# Reading a Binding Site: Mutations in a Minibinder Against an FeS Cluster Biogenesis Domain Protein

The target is an FeS cluster biogenesis domain-containing protein, and the chain shown may be one domain of it. Proteins of this family are associated with the assembly of iron-sulfur clusters. The binder is a minibinder of 90 residues.

Target sequence: MQIHFDEGATEKIQPHLGDDKKLLLTFEDGVGPYSQHAMIHMQVQFSLNVVKASDPATDYDTEIDSNLGPILIKGYSQEDLNAHMNVHFNKTLNTLVLSGDGGDIDTNMGFIDFTEANGVRNNPAR

Starting binder sequence: MRYKKLSEKELLEILARNGLTLEEYIEKAVREGNAVKIPSNKEGLNPLYRIKIDGEIFPPFPDAEESYLLVRRDEDGNIKAYLVPYYPNQ

Folding the sequences together gives this model.
């Protein structure tokens, strides 16, 4: 399972990365410290998250490859993902698009750097 | 925090000991406002139900504020189920 970030997406994300950080792909099910929504509307949603390497991520028990380094996911979210995925930055809409073998997965994927300004405190109990 | 995968047999036995089928449990949870339906964008993949549960039916997680059952039938009709603890952010 792997994700390729295109040039535009790389430009948005890479400045947030670092040796003391890790990259998560969060299924927005309202579970865990980084899911910002309990569940949403009529669509599957994901968020790309940057957290400190020391921050908890025990739910993120599966690693996937990318051109930006390893990405951790909640293993049960694999059912809504594909073996080969891309992240595209849509300049017209100013959005990140996660797509896979069967087409788009999330046409407005979130991006949150939790190493900035109390990110983990932004996911209250539902 | 760690989730626990439940086999189809395990889930159905737990529910049957409490007088429930899976469909009855989902309907009850929806009716009581304890279920969230998570849609799928894959053709043939059924929605995932996230159900707020308690320790009287399912094994509790230590120190969890809440626990959920995540359950769906996959495209082959097999039940995929997970018990997931919820901890408030630290």
């Amino acid at each position: 399972m792997q994700i390729h970030f295109d040039e535009g997406a790389t430009e948005k994300i890479q400045p947030h990365l670092g040796d003391d950080k890790k990259l998560l792909l969060t299924f927005e099910d309202g579970v865990g410290p980084y899911s910002q929504h309990a569940m949403i509307h009529m669509q599957v949603q994901f968020s790309l998250n940057v957290v400190k390497a020391s921050d908890p991520a025990t739910d993120y028990d599966t690693e996937i490859d990318s051109n930006l380094g390893p990405i951790l996911i909640k293993g049960y979210s694999q059912e809504d993902l594909n073996a080969h995925m891309n992240v595209h930055f849509n300049k017209t809409l100013n959005t990140l698009v996660l797509s896979g073998d069967g087409g788009d997965i999330d046409t407005n994927m979130g991006f949150i750097d939790f190493t900035e300004a109390n990110g983990v405190r932004n996911n209250p109990a539902r | 925090m760690r989730y626990k995968k439940l086999s189809e047999k395990e889930l159905l036995e737990i529910l049957a000991r409490n007088g429930l089928t899976l469909e009855e449990y989902i309907e009850k949870a929806v009716r009581e406002g304890n279920a969230v339906k998570i849609p799928s964008n894959k053709e043939g993949l059924n929605p995932l139900y996230r159900i707020k549960i308690d320790g009287e039916i399912f094994p509790p997680f230590p120190d969890a504020e809440e626990s959920y059952l995540l359950v769906r039938r996959d495209e082959d009709g097999n039940i995929k189920a997970y018990l997931v603890p919820y901890y408030p952010n630290q």

What does the binder face? On the target, Tyr76, Glu79 and Asp80 lie on a helix, Phe27 and Asp61 on strands, and Asp29, Val31, Gln43 and Ile105 in loops. The site is rich in acids, with a few greasy or aromatic patches between them. The starting binder answers with strands and loops. Its Arg72 and Lys80 form salt bridges with target Asp80 and Glu79, while its Tyr82 packs on target Tyr76.

Every structure and every outcome here is computed by a prediction model; no assay has measured any of them. Each mutant is compared with the reference, meaning the best design so far, and replaces it only if predicted to bind better.

## Asn41→Glu + Tyr82→Gln + Tyr86→Trp

Explain what these three mutations do to the binding of the binder. In the reference, loop residue Asn41 hydrogen-bonds through its side chain to the backbone of target Ile105. On the last strand, Tyr82 packs on target Tyr76, and the side chain of Tyr86 hydrogen-bonds to the backbone of target Pro124.

Result: They are predicted to impair binding greatly, so the reference stays. The model finds no placement it trusts, so no new contacts can be read. One possible reason is that Glu41 brings negative charge to an acidic site, but the three mutations cannot be separated.

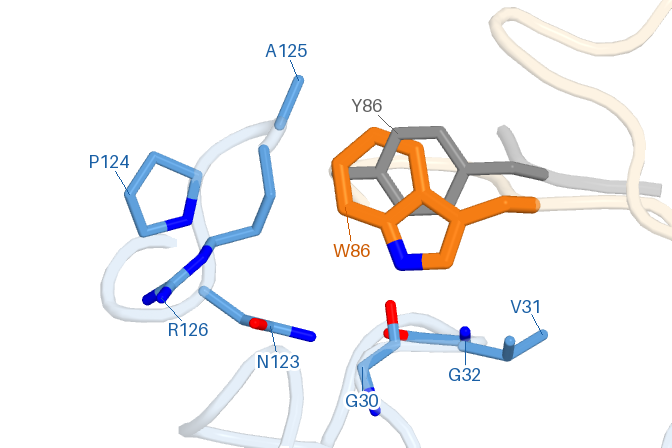
Binder Tyr86→Trp, laid onto the earlier design's pose, near target Gly30 to Gly32 and Asn123 to Arg126; old side chain gray, new one orange, target residues blue. These views use one predicted model apiece and draw its polar contacts as dashes; the text counts only contacts that most of the models share.

## Asn41→Gln

Which direction does binding move with Asn41→Gln? The old side chain holds the backbone of target Ile105.

Result: Upward, in the prediction, and the mutant becomes the reference. The side chain of Gln41 now hydrogen-bonds to target Asp106 and to Thr107, including its backbone, while the binder's own backbone at 41 bonds to target Gln45. The pose shifts, and Pro39 loses its packing on Met42 and Gln43. The likely reason is reach: glutamine carries the same amide as asparagine on a longer chain.

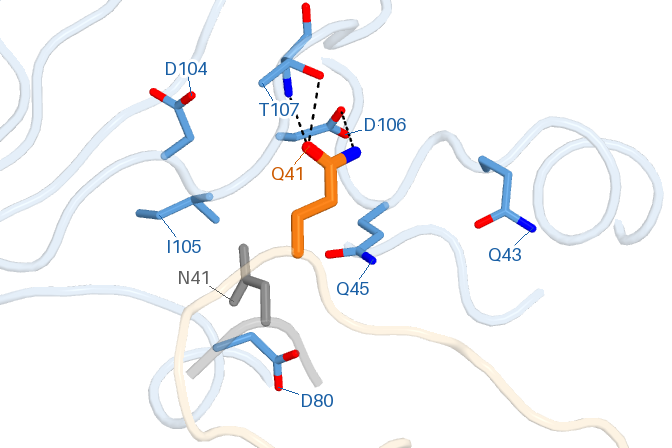
Binder Asn41→Gln among target Gln43, Gln45, Asp80, Asp104, Ile105, Asp106 and Thr107.

## Tyr3→Ala + Pro39→Asp + Gln41→Asn

Could these three mutations give the binder a tighter hold on the target? Tyr3, in a loop, hydrogen-bonds to target Asp61 and the backbone of Gly75, and packs on both residues and Tyr76. Pro39 bonds through its backbone to target Gln45, and Gln41 makes the contacts just described.

Result: No, a much looser hold is predicted, and the reference stands. Ala3 keeps only packing on Tyr76. Asp39 pairs backbone to backbone with target Met42 and Val44, while Asn41 makes only slight contact with Gln43, Asp104 and Ile105. The pose shifts too. Lost polar contacts at 3 and 41 probably contribute, though the shares cannot be divided.

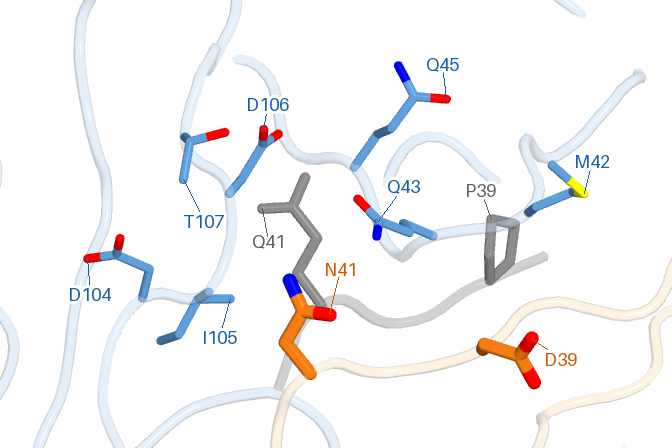
Binder Pro39→Asp and Gln41→Asn near target Met42, Gln43, Gln45 and Asp104 to Thr107.

## Leu48→Tyr

Is this binder a worse binder after Leu48→Tyr than the reference is? Leu48 sits on a strand and packs on target Phe27.

Result: No, it is predicted to bind better, and Tyr48 is carried forward. Tyr48 packs on the same Phe27. Elsewhere, Lys5 gains a salt bridge with target Glu79 and Tyr82 packs on that residue as well, while Arg50 loses a hydrogen bond to His37. An aromatic ring may suit Phe27 better than leucine does, but the contact itself looks unchanged.

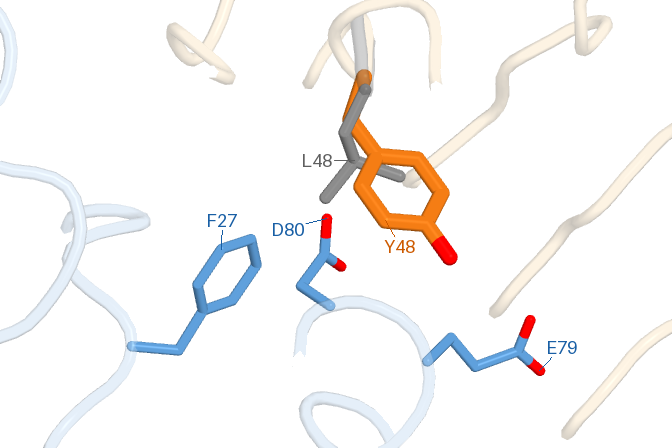
Binder Leu48→Tyr near target Phe27, Glu79 and Asp80.

## Gln41→Pro

In which direction does Gln41→Pro push binding? Gln41 bonds to target Gln45 through its backbone and to Thr107 through its side chain, and packs on Gln45, Asp106 and Thr107.

Result: Downward, and by a large predicted margin; the reference keeps Gln41. Pro41 packs on Gln45 and Ile105 but makes none of the hydrogen bonds. That fits its chemistry, since a proline side chain has no polar group to offer. Tyr86 also loses its bond to the backbone of target Asn123.

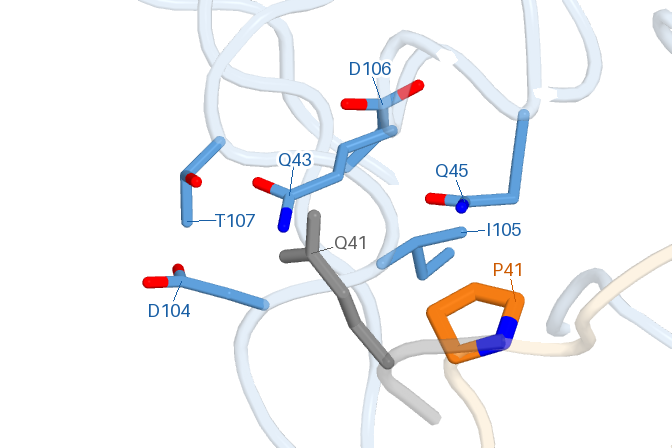
Binder Gln41→Pro near target Gln43, Gln45, Asp104, Ile105, Asp106 and Thr107.

## Arg2→Gly

Explain what Arg2→Gly does to the binding of the binder. Arg2 lies in the loop near the binder's start and only grazes target Thr58 and Asp59.

Result: It is predicted to impair binding greatly, and Arg2 stays. Gly2 grazes the same two residues, and Tyr86 loses packing on target Val31. Removing a positive charge beside Asp59 is a plausible cost, but the contacts alone do not account for so large a drop.

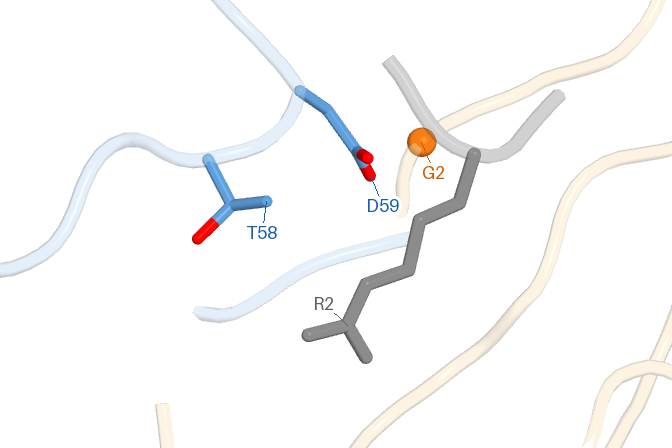
Binder Arg2→Gly near target Thr58 and Asp59.

## Arg72→Phe

Which direction does binding move with Arg72→Phe? Arg72 sits on a strand and forms a salt bridge with target Asp80.

Result: Downward, far downward in the prediction, so the reference is unchanged. The model gives no trustworthy placement for the mutant, and Phe72's contacts remain unknown. The likely reason is charge: phenylalanine cannot pair with an aspartate.

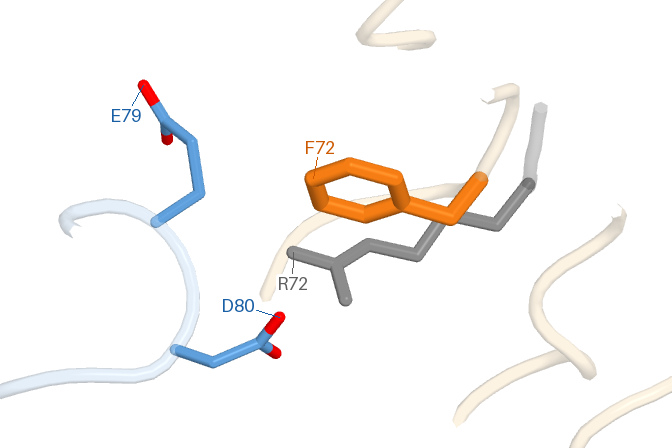
Binder Arg72→Phe near target Glu79 and Asp80.

## Glu75→Lys

Could Glu75→Lys give the binder a tighter hold on the target? Glu75 is a loop residue with no steady contact in the reference, though in the starting design it lies close to target Glu79, which carries the same charge.

Result: Yes, a tighter hold is predicted, and Lys75 joins the reference. Yet Lys75 has no steady contact either. A positive charge may simply sit more comfortably near an acidic surface; the contacts neither show nor exclude this.

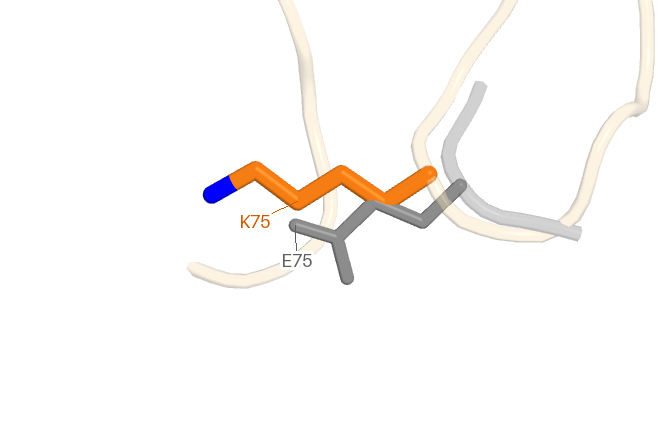
Binder Glu75→Lys, with no target residue close enough to be drawn.

## Pro88→Thr

Is this binder a worse binder after Pro88→Thr than the reference is? Pro88, in the closing loop, lightly touches target Pro33, Arg121 and Asn122.

Result: Yes, it is predicted to bind worse, and Pro88 remains. Thr88 has no steady contact. Nearby, Tyr86 loses packing on target Gly32, and Gln90 loses a backbone pairing with Thr58. The loop may be held less well, but why threonine would do this is not clear from the contacts.

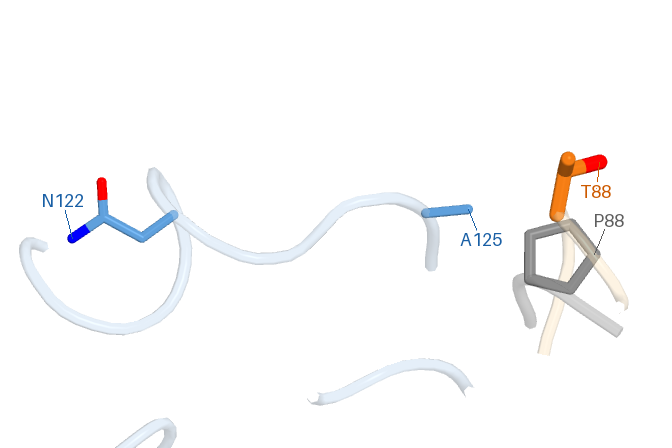
Binder Pro88→Thr near target Asn122 and Ala125.

## Glu66→Asp + Tyr82→Trp + Tyr86→Phe

In which direction do these three mutations push binding? All sit on strands. Glu66 grazes target Arg126. Tyr82 packs on Tyr76 and Glu79 and hydrogen-bonds to Glu79. Tyr86 packs on Val31 and Gly32, and its side chain bonds to the backbone of Asn123.

Result: Upward, by prediction, and all three enter the reference. Asp66 has no steady contact. Trp82 keeps the packing but not the hydrogen bond, and Phe86 trades its hydrogen bond for added packing on Arg126. Larger aromatic surface at 82 may help, but this mutant cannot say which mutation matters.

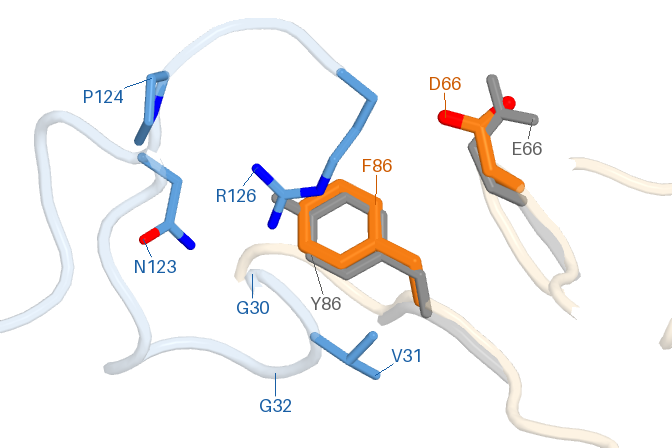
Binder Glu66→Asp and Tyr86→Phe near target Gly30, Val31, Gly32, Asn123, Pro124 and Arg126.

## Pro39→Leu + Ser40→Arg + Phe86→Leu

Explain what these three mutations do to the binding of the binder. Pro39 packs on target Gln43 and Gln45, its neighbor Ser40 grazes Gln45 and Asp80, and Phe86 packs on Val31, Gly32 and Arg126.

Result: They are predicted to impair binding greatly, and none is kept. Arg40 gains salt bridges with Glu79 and Asp80, but Leu39 has only light contacts, Leu86 has no steady ones, and the whole pose differs. Leucine's lack of an aromatic ring may cost packing at 86, though no single mutation can be blamed.

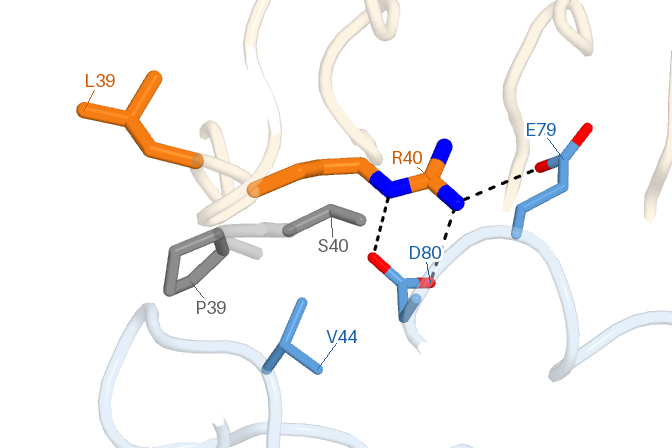
Binder Pro39→Leu and Ser40→Arg near target Val44, Glu79 and Asp80, with the old binder laid onto the new pose.

## Lys42→Ser

Which direction does binding move with Lys42→Ser? The side chain of Lys42, in a loop, bonds to the backbones of target Glu79 and Leu81 and packs on Asp80.

Result: Nowhere; it is predicted to stay about flat, and the reference keeps Lys42. Ser42 only grazes Gln45, Asp80, Asp104 and Ile105. Meanwhile Gln41 gains a hydrogen bond to Asp106 and Trp82 one to Glu79, which perhaps offsets the loss.

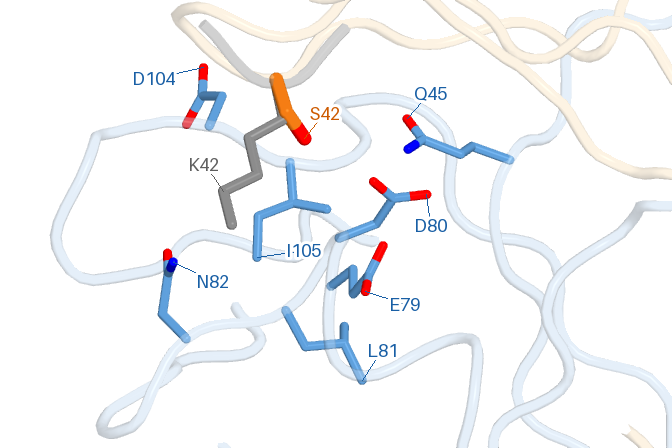
Binder Lys42→Ser near target Gln45, Glu79 to Asn82, Asp104 and Ile105.

## Trp82→Asp

Could Trp82→Asp give the binder a tighter hold on the target? Trp82 packs on target Tyr76 and Glu79.

Result: No, a much looser hold is predicted, and Trp82 stays. Asp82 barely meets Tyr76, and Arg2 loses both its bonds to target Asp59. The likely reason is that aspartate gives up the aromatic surface and puts a negative charge near Glu79.

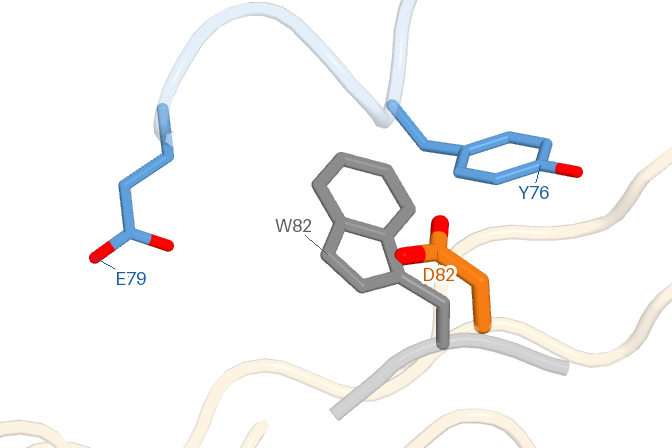
Binder Trp82→Asp near target Tyr76 and Glu79.

## Trp82→Tyr

Is this binder a worse binder after Trp82→Tyr than the reference is? The same tryptophan is replaced, this time by a smaller aromatic residue.

Result: Yes, it is predicted to bind worse, so Trp82 remains. Tyr82 still packs on Tyr76 but no longer on Glu79, and binder Lys5 and Lys80 both lose their salt bridges with Glu79. Tyrosine's smaller ring system probably covers less of this patch.

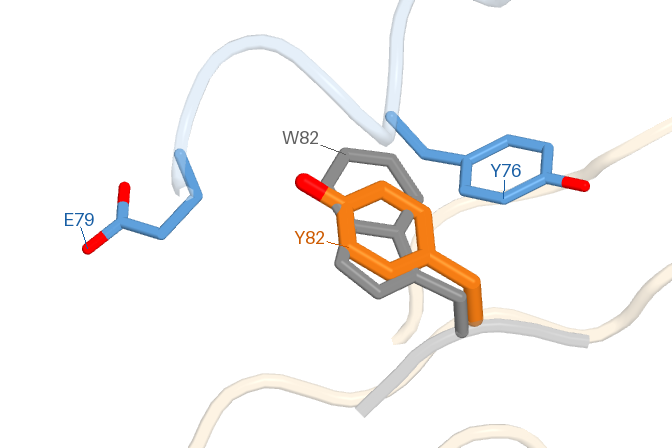
Binder Trp82→Tyr near target Tyr76 and Glu79.

## Trp82→Leu

In which direction does Trp82→Leu push binding? Now the replacement is greasy but not aromatic.

Result: Downward, by a large predicted margin, and the reference holds. Leu82 packs on Tyr76 alone, and Tyr3 loses its contacts with target Asp61. Greasiness without an aromatic ring seems not to be enough beside Tyr76.

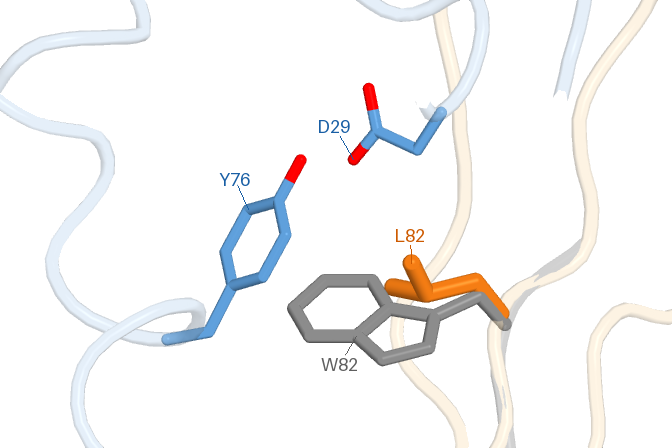
Binder Trp82→Leu near target Asp29 and Tyr76, with the old binder laid onto the new pose.

## Ser40→Arg

Explain what Ser40→Arg does to the binding of the binder. Ser40 grazes target Gln45 and Asp80; here the mutation is made alone.

Result: It is predicted to impair binding greatly, and Ser40 stays. Arg40 does form salt bridges with Glu79 and Asp80, yet the pose is different. Arginine's bulk may not fit the reference pose, so new charge pairs do not guarantee a gain.

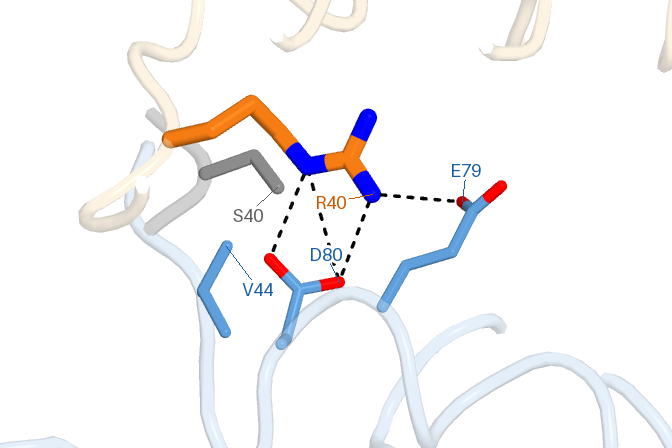
Binder Ser40→Arg near target Val44, Glu79 and Asp80, with the old binder laid onto the new pose.

## Tyr87→Glu

Which direction does binding move with Tyr87→Glu? Tyr87, in a loop after the last strand, touches target Gly32 and Pro33 lightly.

Result: Downward, and far, according to the prediction; Tyr87 is retained. Glu87 has no steady contact, Lys5 loses its salt bridge with Glu79, and Phe86 loses packing on Gly32. A negative charge is a doubtful choice on this acidic site, though the lost contacts seem small for the size of the drop.

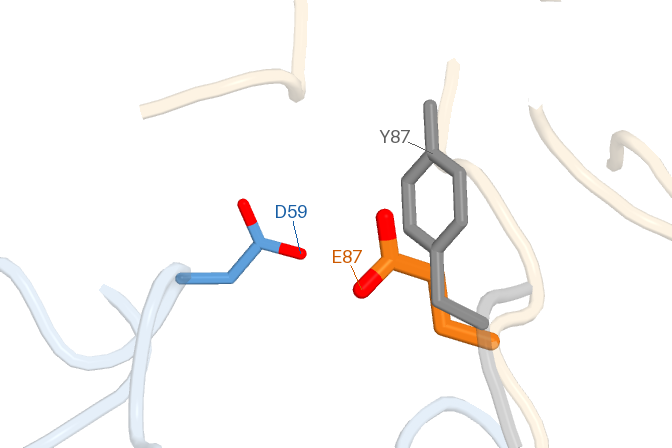
Binder Tyr87→Glu near target Asp59.

## Gln90→His

Could Gln90→His give the binder a tighter hold on the target? Gln90, the last residue, lightly touches target Pro33, Pro56, Ala57 and Thr58.

Result: No, a looser hold is predicted, and Gln90 stays. His90 touches only the two prolines. Arg2 loses its backbone bond to Asp59, and Lys80 its salt bridge with Glu79. The contacts do not explain how a change at the chain's end leads to these losses.

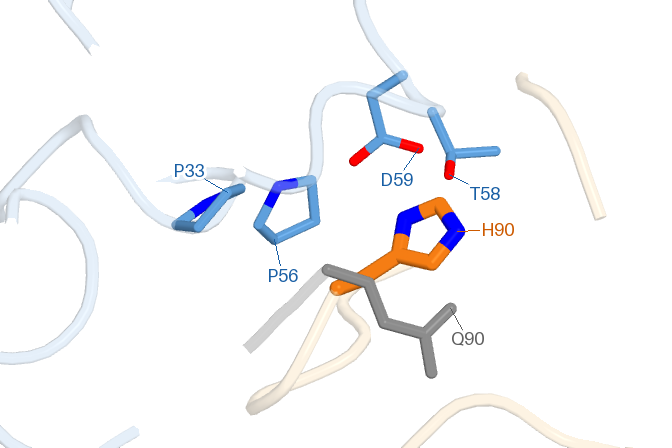
Binder Gln90→His near target Pro33, Pro56, Thr58 and Asp59.

## Val84→Met

Is this binder a worse binder after Val84→Met than the reference is? Val84, on the last strand, packs on target Val31 and Tyr76.

Result: Yes, it is predicted to bind much worse, and Val84 is kept. Met84 packs on the same two residues, but Phe86 loses Val31 and Lys5 loses its salt bridge with Glu79. Methionine's longer side chain may disturb its neighbors in a close fit.

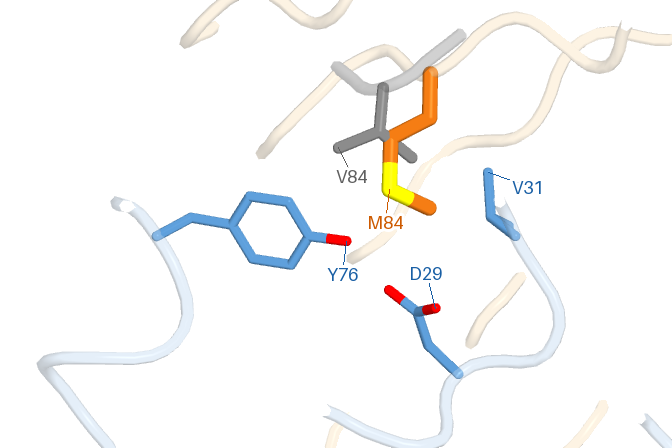
Binder Val84→Met near target Asp29, Val31 and Tyr76.

## The Final Design

The best design overall is the last reference, which carries Asn41→Gln, Leu48→Tyr, Glu66→Asp, Glu75→Lys, Tyr82→Trp and Tyr86→Phe. It is predicted to bind far better than the starting binder.

Final binder sequence: MRYKKLSEKELLEILARNGLTLEEYIEKAVREGNAVKIPSQKEGLNPYYRIKIDGEIFPPFPDAEDSYLLVRRDKDGNIKAWLVPFYPNQ

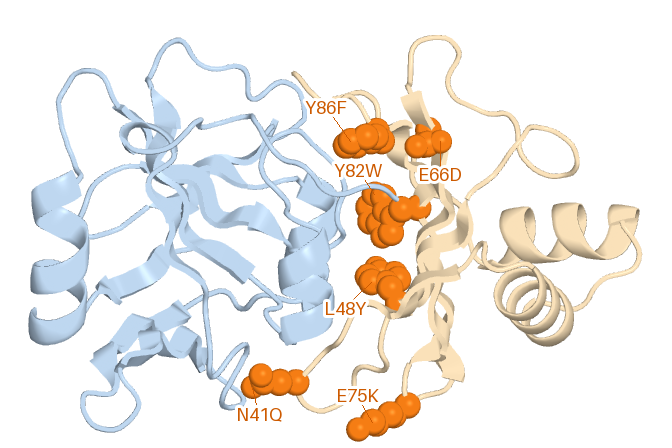
The whole final complex, target pale blue and binder pale orange, with the side chains that differ from the start as orange spheres.

## What This Target Wants from a Binder

What do the predictions favor? At binder position 82, beside target Tyr76 and Glu79, they favor a large aromatic: tryptophan over tyrosine, with leucine and aspartate far behind tryptophan. At 84, compact valine is preferred to methionine. At 48, tyrosine is preferred to leucine against Phe27. Phe86 belongs to a successful combination, but its own share is unknown.

At 41, the predictions favor a side chain that is polar and long enough to reach Thr107. Glutamine does better than asparagine, and proline does much worse.

Positive charge suits the acidic surface in particular places. Arg72 faces Asp80, Arg2 lies by Asp59, and replacing either with an uncharged residue is costly. Lys75 helps without a visible contact. Yet Ser40 should stay small, since arginine there forms salt bridges and still does badly, and Lys42 can become serine at little predicted cost.

At the closing loop, Tyr87, Pro88 and Gln90 are best left alone, even though their contacts are light. Tyr3 and Pro39 were changed only alongside other residues, so their own worth stays open.

What should a designer avoid? Mainly negative charge at 82 or 87, loss of the aromatic at 82, loss of the arginines at 2 and 72, and the assumption that an added salt bridge must improve the predicted binding.